Client: The target is a bacterial CoA-binding protein: MRTIAVVGLSDRPDRESHIVAAYLQRHGYRIVPVNPAVREVLGERSYPDLAAIPPEVAIDVVDVFRKPEFIPAVVDDAIARGARAVWMQLGLAHNAAAEKARAAGLAVVMDRCIKVEHARWAAAHPHGQP
The starting minibinder is: QRPTITTTIPVRGRRRRRPTREDAAREARELKPLLAPLPGVEVTFTLRRDANGDAVLEIRYSAATALPLILALARLRRRRRRR

A model of the two together, with the target as the first chain:
Amino acid sequence: MRTIAVVGLSDRPDRESHIVAAYLQRHGYRIVPVNPAVREVLGERSYPDLAAIPPEVAIDVVDVFRKPEFIPAVVDDAIARGARAVWMQLGLAHNAAAEKARAAGLAVVMDRCIKVEHARWAAAHPHGQP
Amino acid sequence: QRPTITTTIPVRGRRRRRPTREDAAREARELKPLLAPLPGVEVTFTLRRDANGDAVLEIRYSAATALPLILALARLRRRRRRR
């Protein structure tokens, strides 16, 4: 299963975090919402932080929609949970946190929309699997 | 078109030894055929050392191919392949 934890996922359909998460879900990704203010999004239970996600759920990518001041804590949690990548969405970057994640062996993407990049790849390769 | 993304894969050394360039080169040779079926994923492997002097495998790729690449690497690591 291809699992993406979406940190800062809003339950409002007009928010970018919601639009991106819905896109990923439509394309066969398991979405795990992480937002302490929300109990459920897109039919999935929301967790207050990455640590609260049941340990049997393997997290492949942590997709981040949080202000840069919160990114270091999200990265620490992603490392502790054994995630393989941290993806900071458009307009979001934190160089020191990125270096920490890279040093722990995680892939890091900053200042890119995972939906836009996936759509670009998928349009060029219609038979490709994430 | 856009700047490439870089990730560093830690390389496991052989028993009781720190990772060497040979260990990293072996990992690159084992990874390349597993990435080859991914359409449009073009990667560059670079052998370098981290701050502790350990050999690491550096992988560079485009942002557009990042998600399929990341997922492929995650699947490979979960197979618990011995090094």
């Amino acid at each position: 299963m291809r699992t993406i934890a979406v940190v800062g996922l809003s339950d409002r359909p007009d928010r970018e975090s919601h639009i991106v998460a819905a896109y990923l879900q439509r394309h066969g990704y398991r979405i795990v919402p992480v937002n302490p203010a929300v109990r459920e999004v897109l039919g999935e239970r929301s967790y207050p932080d990455l640590a609260a996600i049941p340990p049997e759920v393997a997290i492949d990518v942590v997709d981040v929609f949080r202000k840069p001041e919160f990114i270091p804590a999200v990265v620490d949690d992603a490392i502790a949970r054994g995630a393989r990548a941290v993806w900071m969405q458009l307009g979001l970057a934190h160089n020191a946190a990125a270096e920490k994640a890279r040093a722990a062996g995680l892939a890091v993407v900053m200042d890119r929309c995972i939906k836009v990049e996936h759509a670009r790849w998928a349009a060029a390769h219609p038979h490709g699997q994430p | 078109q856009r700047p490439t993304i870089t990730t560093t894969i830690p390389v496991r050394g052989r028993r009781r030894r720190r990772p060497t360039r040979e260990d990293a080169a072996r990992e690159a040779r084992e990874l390349k055929p597993l990435l080859a079926p991914l359409p449009g994923v073009e990667v560059t492997f670079t052998l370098r050392r981290d701050a502790n002097g350990d050999a690491v495998l550096e992988i560079r790729y485009s942002a557009a191919t990042a998600l399929p690449l990341i997922l492929a690497l995650a699947r490979l690591r979960r197979r618990r392949r011995r090094r």

Consultant: Every structure and effect here comes from a computer prediction, with nothing measured.

Client: Would T65S+L67S in the binder help or hurt the predicted interaction?

Consultant: Hurt, badly. In the starting design, our reference, binder L67 rests against target Y29, I114 and H118, while T65 only grazes target W121. The variant has no reliable placement, perhaps because a small, polar serine cannot cover that largely nonpolar patch.

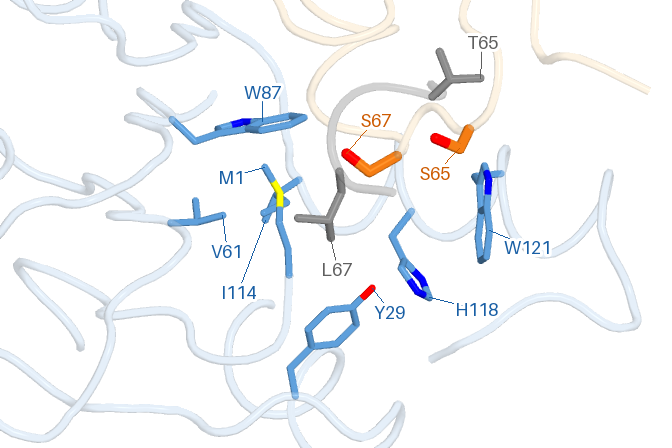
L67S+T65S near target Y29, I114, H118 and W121, with old side chains gray, new ones orange and target residues blue. Throughout, dashed lines are the polar contacts of just the one model drawn; the text counts only contacts that most of the models share.

Client: Does R2P+A66I+A74N make the binder stickier?

Consultant: No, it is predicted to be far less sticky, with no dependable pose. Binder R2 has no lasting contact, but A66 meets target W87 and A74 meets target R84. Larger side chains may crowd these helix positions.

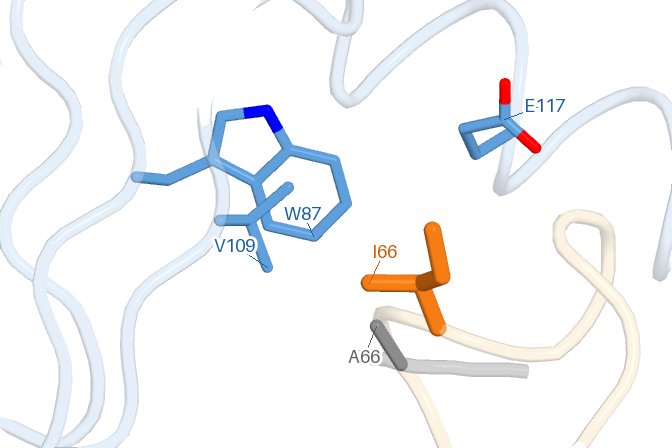
A66I beside target W87, V109 and E117.

Client: What happens to binding with P3I+L67M+L71W?

Consultant: Predicted binding gets much weaker, and the placement becomes uncertain. Binder P3 only brushes target R112, whereas L71 nestles among target R2, Y29, D60 and P130. Both leucine replacements are hydrophobic, so shape may matter, particularly tryptophan's bulk.

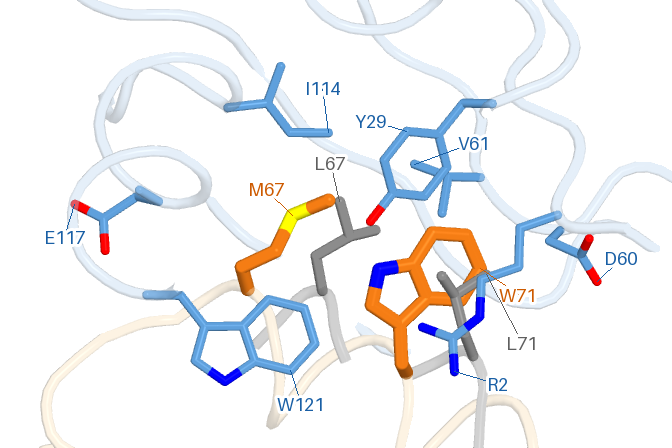
L67M+L71W near target R2, Y29, D60 and I114.

Client: Can T65M+A66M+L67I be regarded as beneficial?

Consultant: No, it is computed to be highly detrimental, leaving no trustworthy pose. Methionine adds length where binder A66 meets target W87, and isoleucine branches closer to the backbone than L67 does. Either could spoil a snug fit.

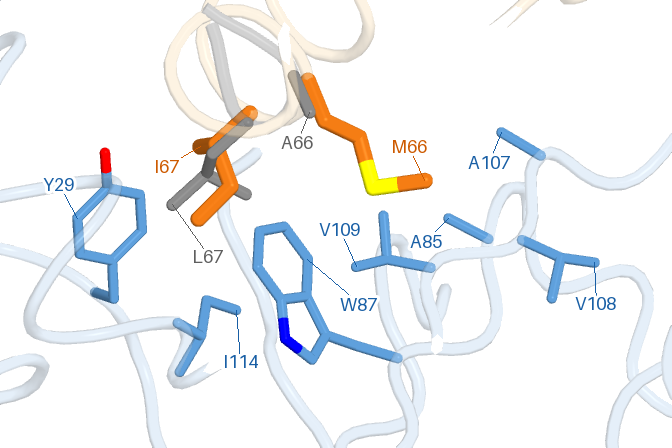
L67I+A66M near target Y29, W87 and I114.

Client: Does predicted binding survive P39I+A63E intact?

Consultant: No, it weakens sharply, and no clear pose emerges. Binder P39 lies against target W121, H125 and G128, with a backbone hydrogen bond to W121. Binder A63 touches target R112 and E117, where glutamate may be too large or repelled by E117.

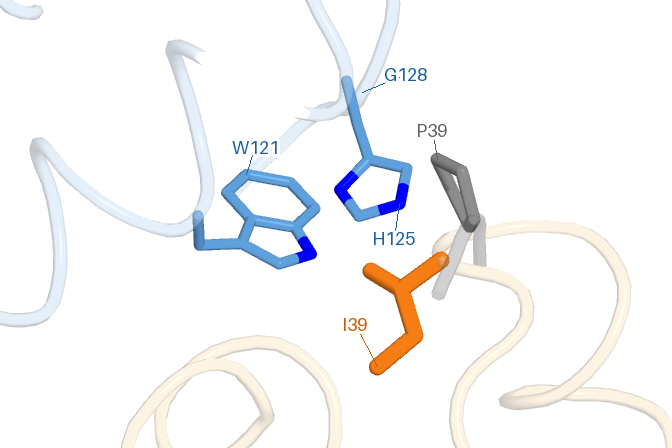
P39I laid onto the reference pose, near target W121, H125 and G128.

Client: Is binding diminished in the P39D+A63E variant?

Consultant: Yes, greatly, in the prediction, and the pose is again unresolved. Charged aspartate at binder position 39 fares like greasy isoleucine. That casts suspicion on the shared A63E, although both designs also lose the proline.

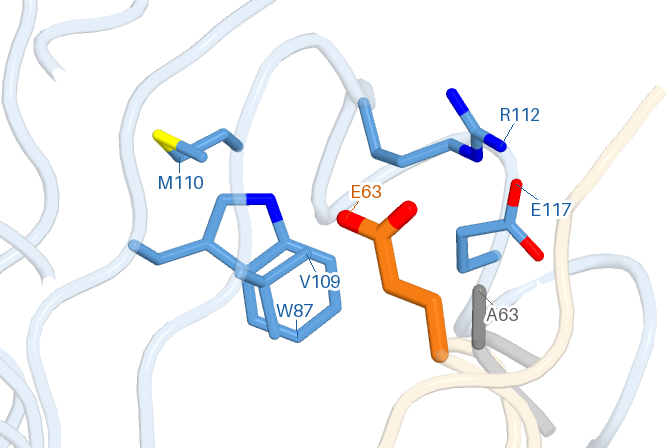
A63E laid onto the reference pose, near target R112 and E117.

Client: Would T7I+P39V+A64V help or hurt?

Consultant: Hurt, by a wide predicted margin, with no credible placement. Binder T7 hydrogen-bonds to the backbone of target L106 and A107, and isoleucine has no hydroxyl to offer. Binder A64 touches target R120 and bonds through its backbone to E117, an approach valine might obstruct. The P39 ring goes too.

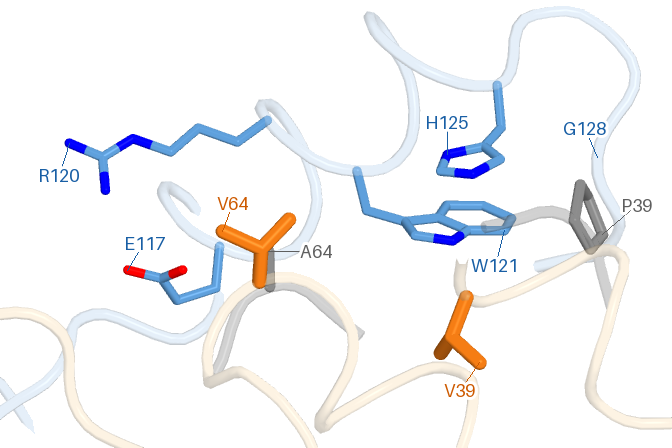
A64V+P39V near target E117, R120, W121 and H125.

Client: Does A66W+L71R make it stickier?

Consultant: No, far less sticky by prediction, and its position is uncertain. Tryptophan probably overfills the space against target W87. Arginine could pair with target D60, but would also bring positive charge near target R2.

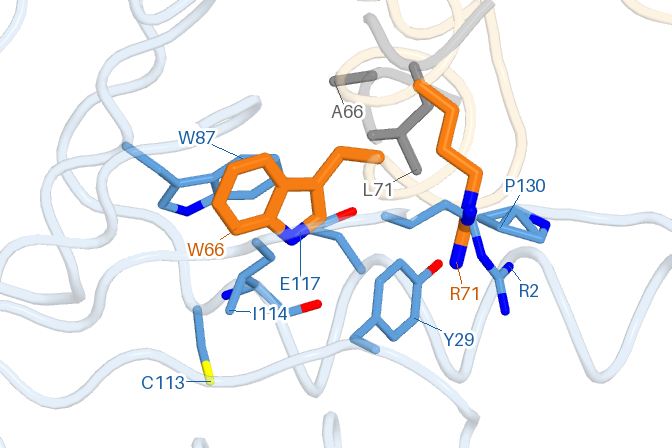
A66W+L71R laid onto the reference pose, near target R2, Y29 and W87.

Client: What happens if we go with P39R+Y61E+I70M?

Consultant: Modelled binding gets much weaker, without a convincing pose. Binder I70 sits on target strand residues A85 and A107, and Y61 skims A107. Changing I70's shape and putting a charge nearby may disturb that nonpolar contact, though P39R could contribute.

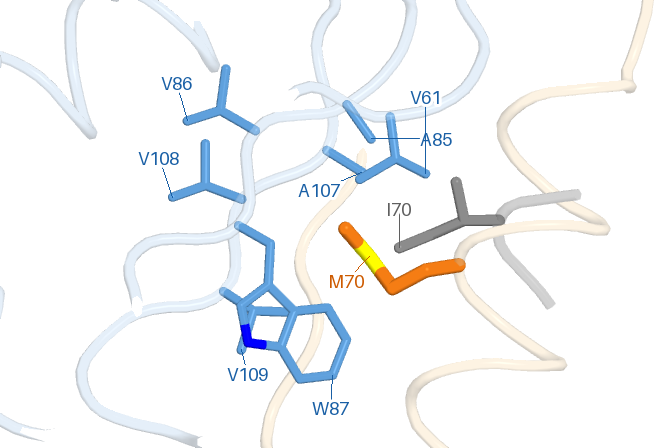
I70M near target A85, W87 and A107.

Client: Can G40N+R77M be regarded as beneficial?

Consultant: Yes, it is predicted to be beneficial, and becomes the reference. Binder R77 faces the like charge of target R84; neutral M77 packs against it instead, possibly easing repulsion. Binder position 40 loses a faint touch on target H125. Elsewhere, binder I5 gains target V109 and binder E42 hydrogen-bonds to H125. Binder T7 and P39 lose hydrogen bonds to target L106 and W121, and binder P10 leaves target G105. Neither swap can claim the gain alone.

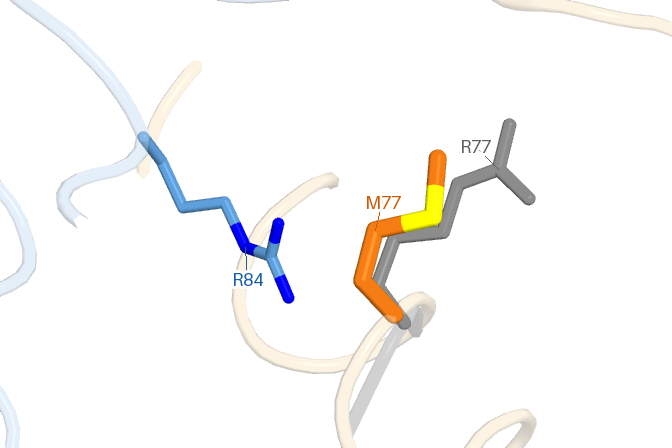
R77M beside target R84.

Client: Does binding survive L67Q+L71Y intact?

Consultant: No, it is expected to weaken severely, with no reliable pose. Both binder leucines lean on target Y29. Polar glutamine and a broad tyrosine ring presumably suit that patch poorly.

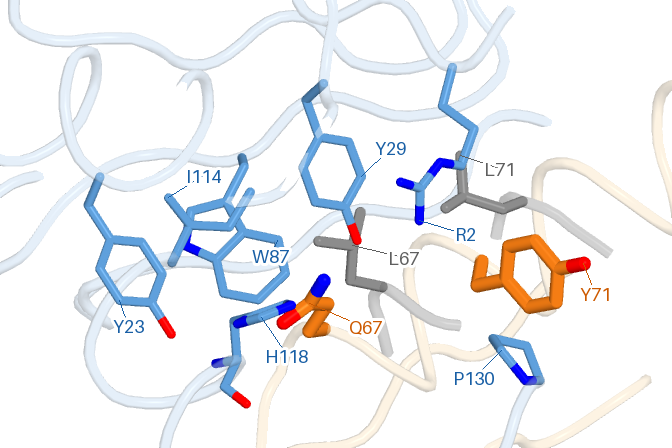
L67Q+L71Y laid onto the reference pose, near target R2, Y29 and I114.

Client: Is binding diminished with P68T+M77A?

Consultant: Yes, predicted binding is greatly diminished, and the binder shifts. Its P68 touches target W121 and P130, while T68 keeps only W121. Binder A77 scarcely reaches target R84, and the bond from binder E42 to target H125 disappears. Reduced packing at both sites may be responsible.

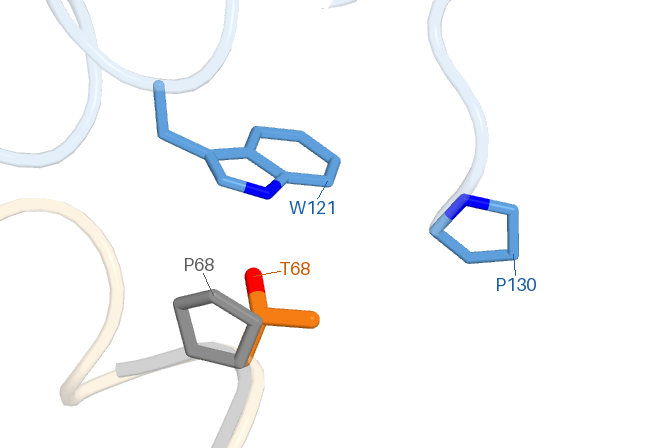
P68T near target W121 and P130.

Client: Would A63P+M77R help or hurt?

Consultant: Neither, really, by prediction, so the reference stays. Binder P63 keeps alanine's contacts with target R112 and E117, and binder P3 picks up R112. Binder R77 packs against target R84 despite their like charges, so any repulsion is apparently modest or offset.

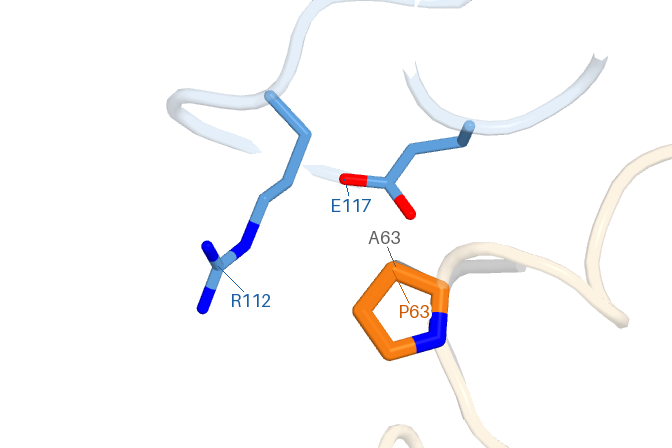
A63P beside target R112 and E117.

Client: Does P37G+P39N+R81E make it stickier?

Consultant: No, it is modelled as about equally sticky and is not kept. Binder position 37 stays clear of the target, N39 loses proline's contact with target H125, and binder E81 just grazes target R84. P39 thus looks dispensable here, cautioning against blaming it for earlier losses.

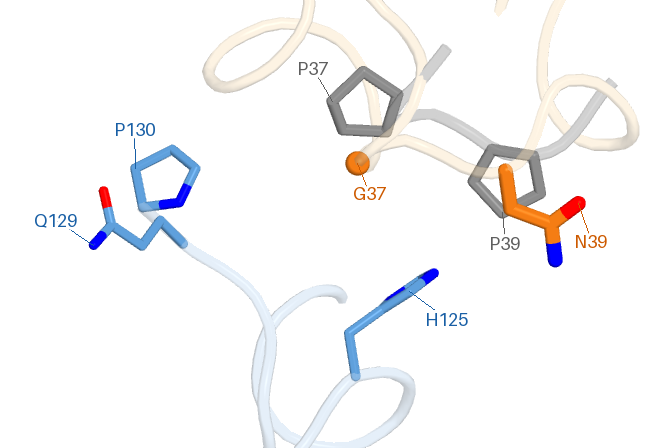
P37G+P39N near target H125, Q129 and P130.

Client: What happens with I5L+A63P+L71M?

Consultant: Predicted binding improves, making this the reference. Binder L5 and P63 keep their predecessors' partners. Binder M71 retains target R2, Y29 and D60 and adds I4 and V61, suggesting that a slim, flexible chain reaches further into this hollow. Binder L67 also gains target I4, and binder T7 and T8 hydrogen-bond to target R84. Binder E42 loses its bond to target H125, and M77 its packing on R84. L71M is a plausible contributor, but is never tested alone.

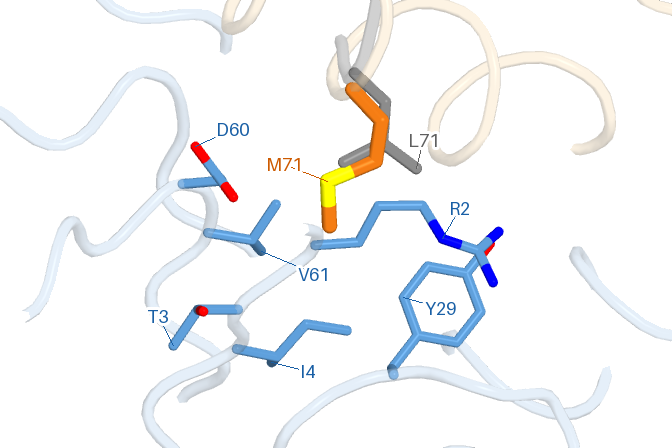
L71M among target R2, I4, Y29, D60 and V61.

Client: Can T4I+S62T be regarded as beneficial?

Consultant: No, it is computed to be inconsequential, and the reference stands. Neither binder loop position holds a steady contact with the target, before or after.

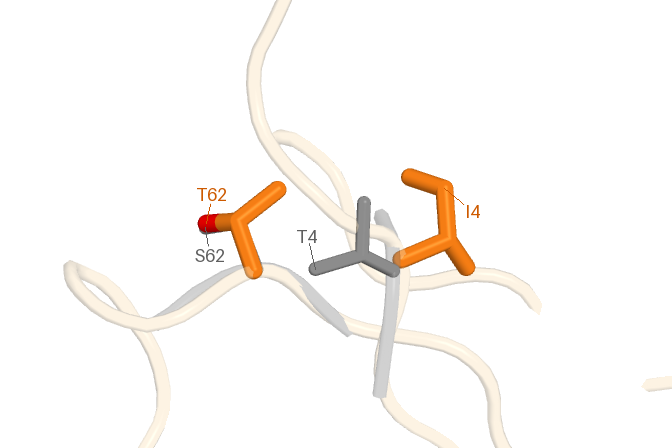
T4I+S62T, with no target residue close enough to draw.

Client: Does binding survive T8N+L38V+A51R intact?

Consultant: No, it weakens in the prediction. Binder T8's backbone bond to target R84 goes, and N8 merely brushes target G105. Binder T7 and L73 lose their hold on R84 too. Asparagine favors strands less than threonine, so it may unsettle this edge. Binder position 38 trades a faint touch on target P130 for one on W121, and 51 stays out of contact.

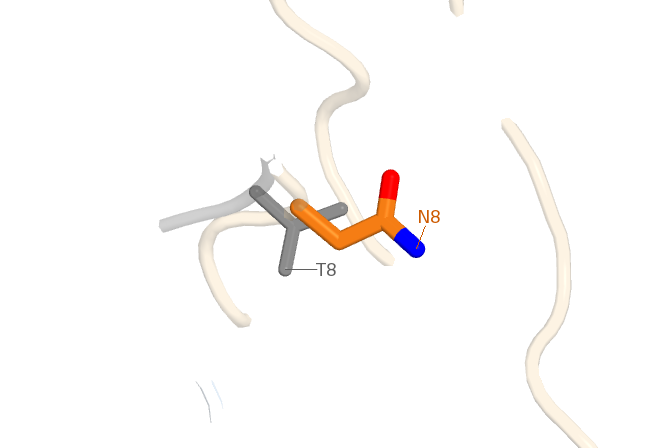
T8N, with no target residue close enough to draw.

Client: Is binding diminished in the R2P+T7Y variant?

Consultant: Yes, computed binding is diminished. Binder position 2 stays out of contact. Binder Y7 keeps threonine's links to target R84 and A107, adding a bond to the G105 backbone and packing on G105 and L106. Binder M77 also regains R84. However, binder T8 and I70 lose R84, and binder M71 loses target V61. The ring may win local contacts at the expense of the wider fit.

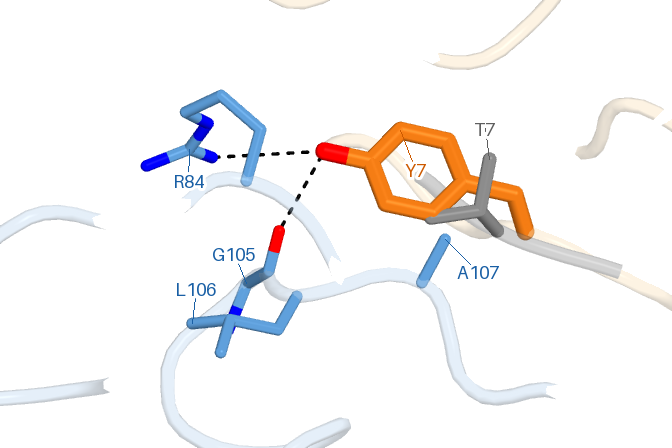
T7Y near target R84, G105, L106 and A107.

Client: Would E58V+M77R help or hurt?

Consultant: Neither, really; predicted binding is about the same, and the swaps are not kept. Binder position 58 stays off the interface. Where M77 hardly touches target R84, R77 packs against it and hydrogen-bonds to the target G82 backbone. Binder L5 loses target V109, perhaps cancelling any gain.

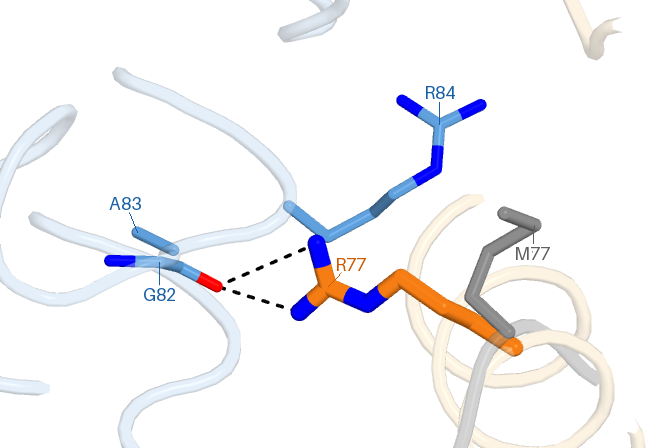
M77R near target G82, A83 and R84.

Client: Which design is best overall?

Consultant: The one carrying I5L+G40N+A63P+L71M+R77M. It is predicted to bind far better than the start, with a confidently modelled interface: QRPTLTTTIPVRGRRRRRPTREDAAREARELKPLLAPLPNVEVTFTLRRDANGDAVLEIRYSPATALPLIMALARLMRRRRRR

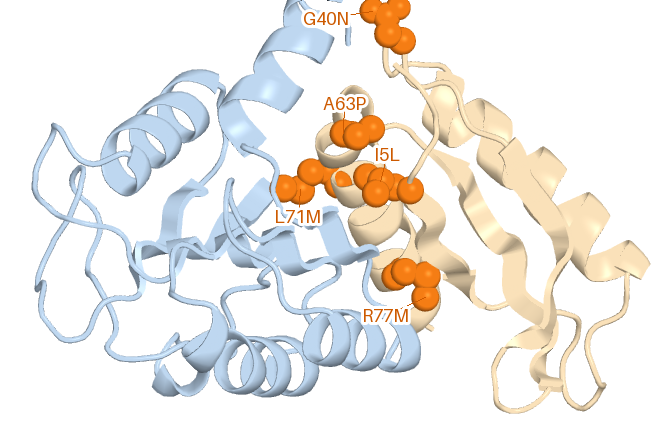
The final complex, with the target pale blue, the binder pale orange and side chains that differ from the start as orange spheres.

Client: What does this target want from a binder?

Consultant: The predictions favor a closely fitting, mostly nonpolar helix face. That means binder L67 against target I4, Y29 and I114, flexible M71 reaching target I4 and V61, I70 on target A85 and A107, and P68 on target W121. They favor compact residues nearby: alanine or proline at binder 63, and alanine at 64, 66 and 74.

Around that core, binder T7 and T8 hydrogen-bond to target R84, binder R78 forms a salt bridge with target D60, and binder P39 and N40 bond to target W121 and A124. Binder 39 tolerates asparagine in one design, and 77 accepts methionine or arginine, whose long chains can both reach target R84.

The designs predicted to fare worse suggest avoiding bulk at binder 66, glutamate at 63, replacements for L67, aromatic rings or arginine at 71, and changes to T7 or T8. Since swaps always come in groups, each of these preferences remains an inference.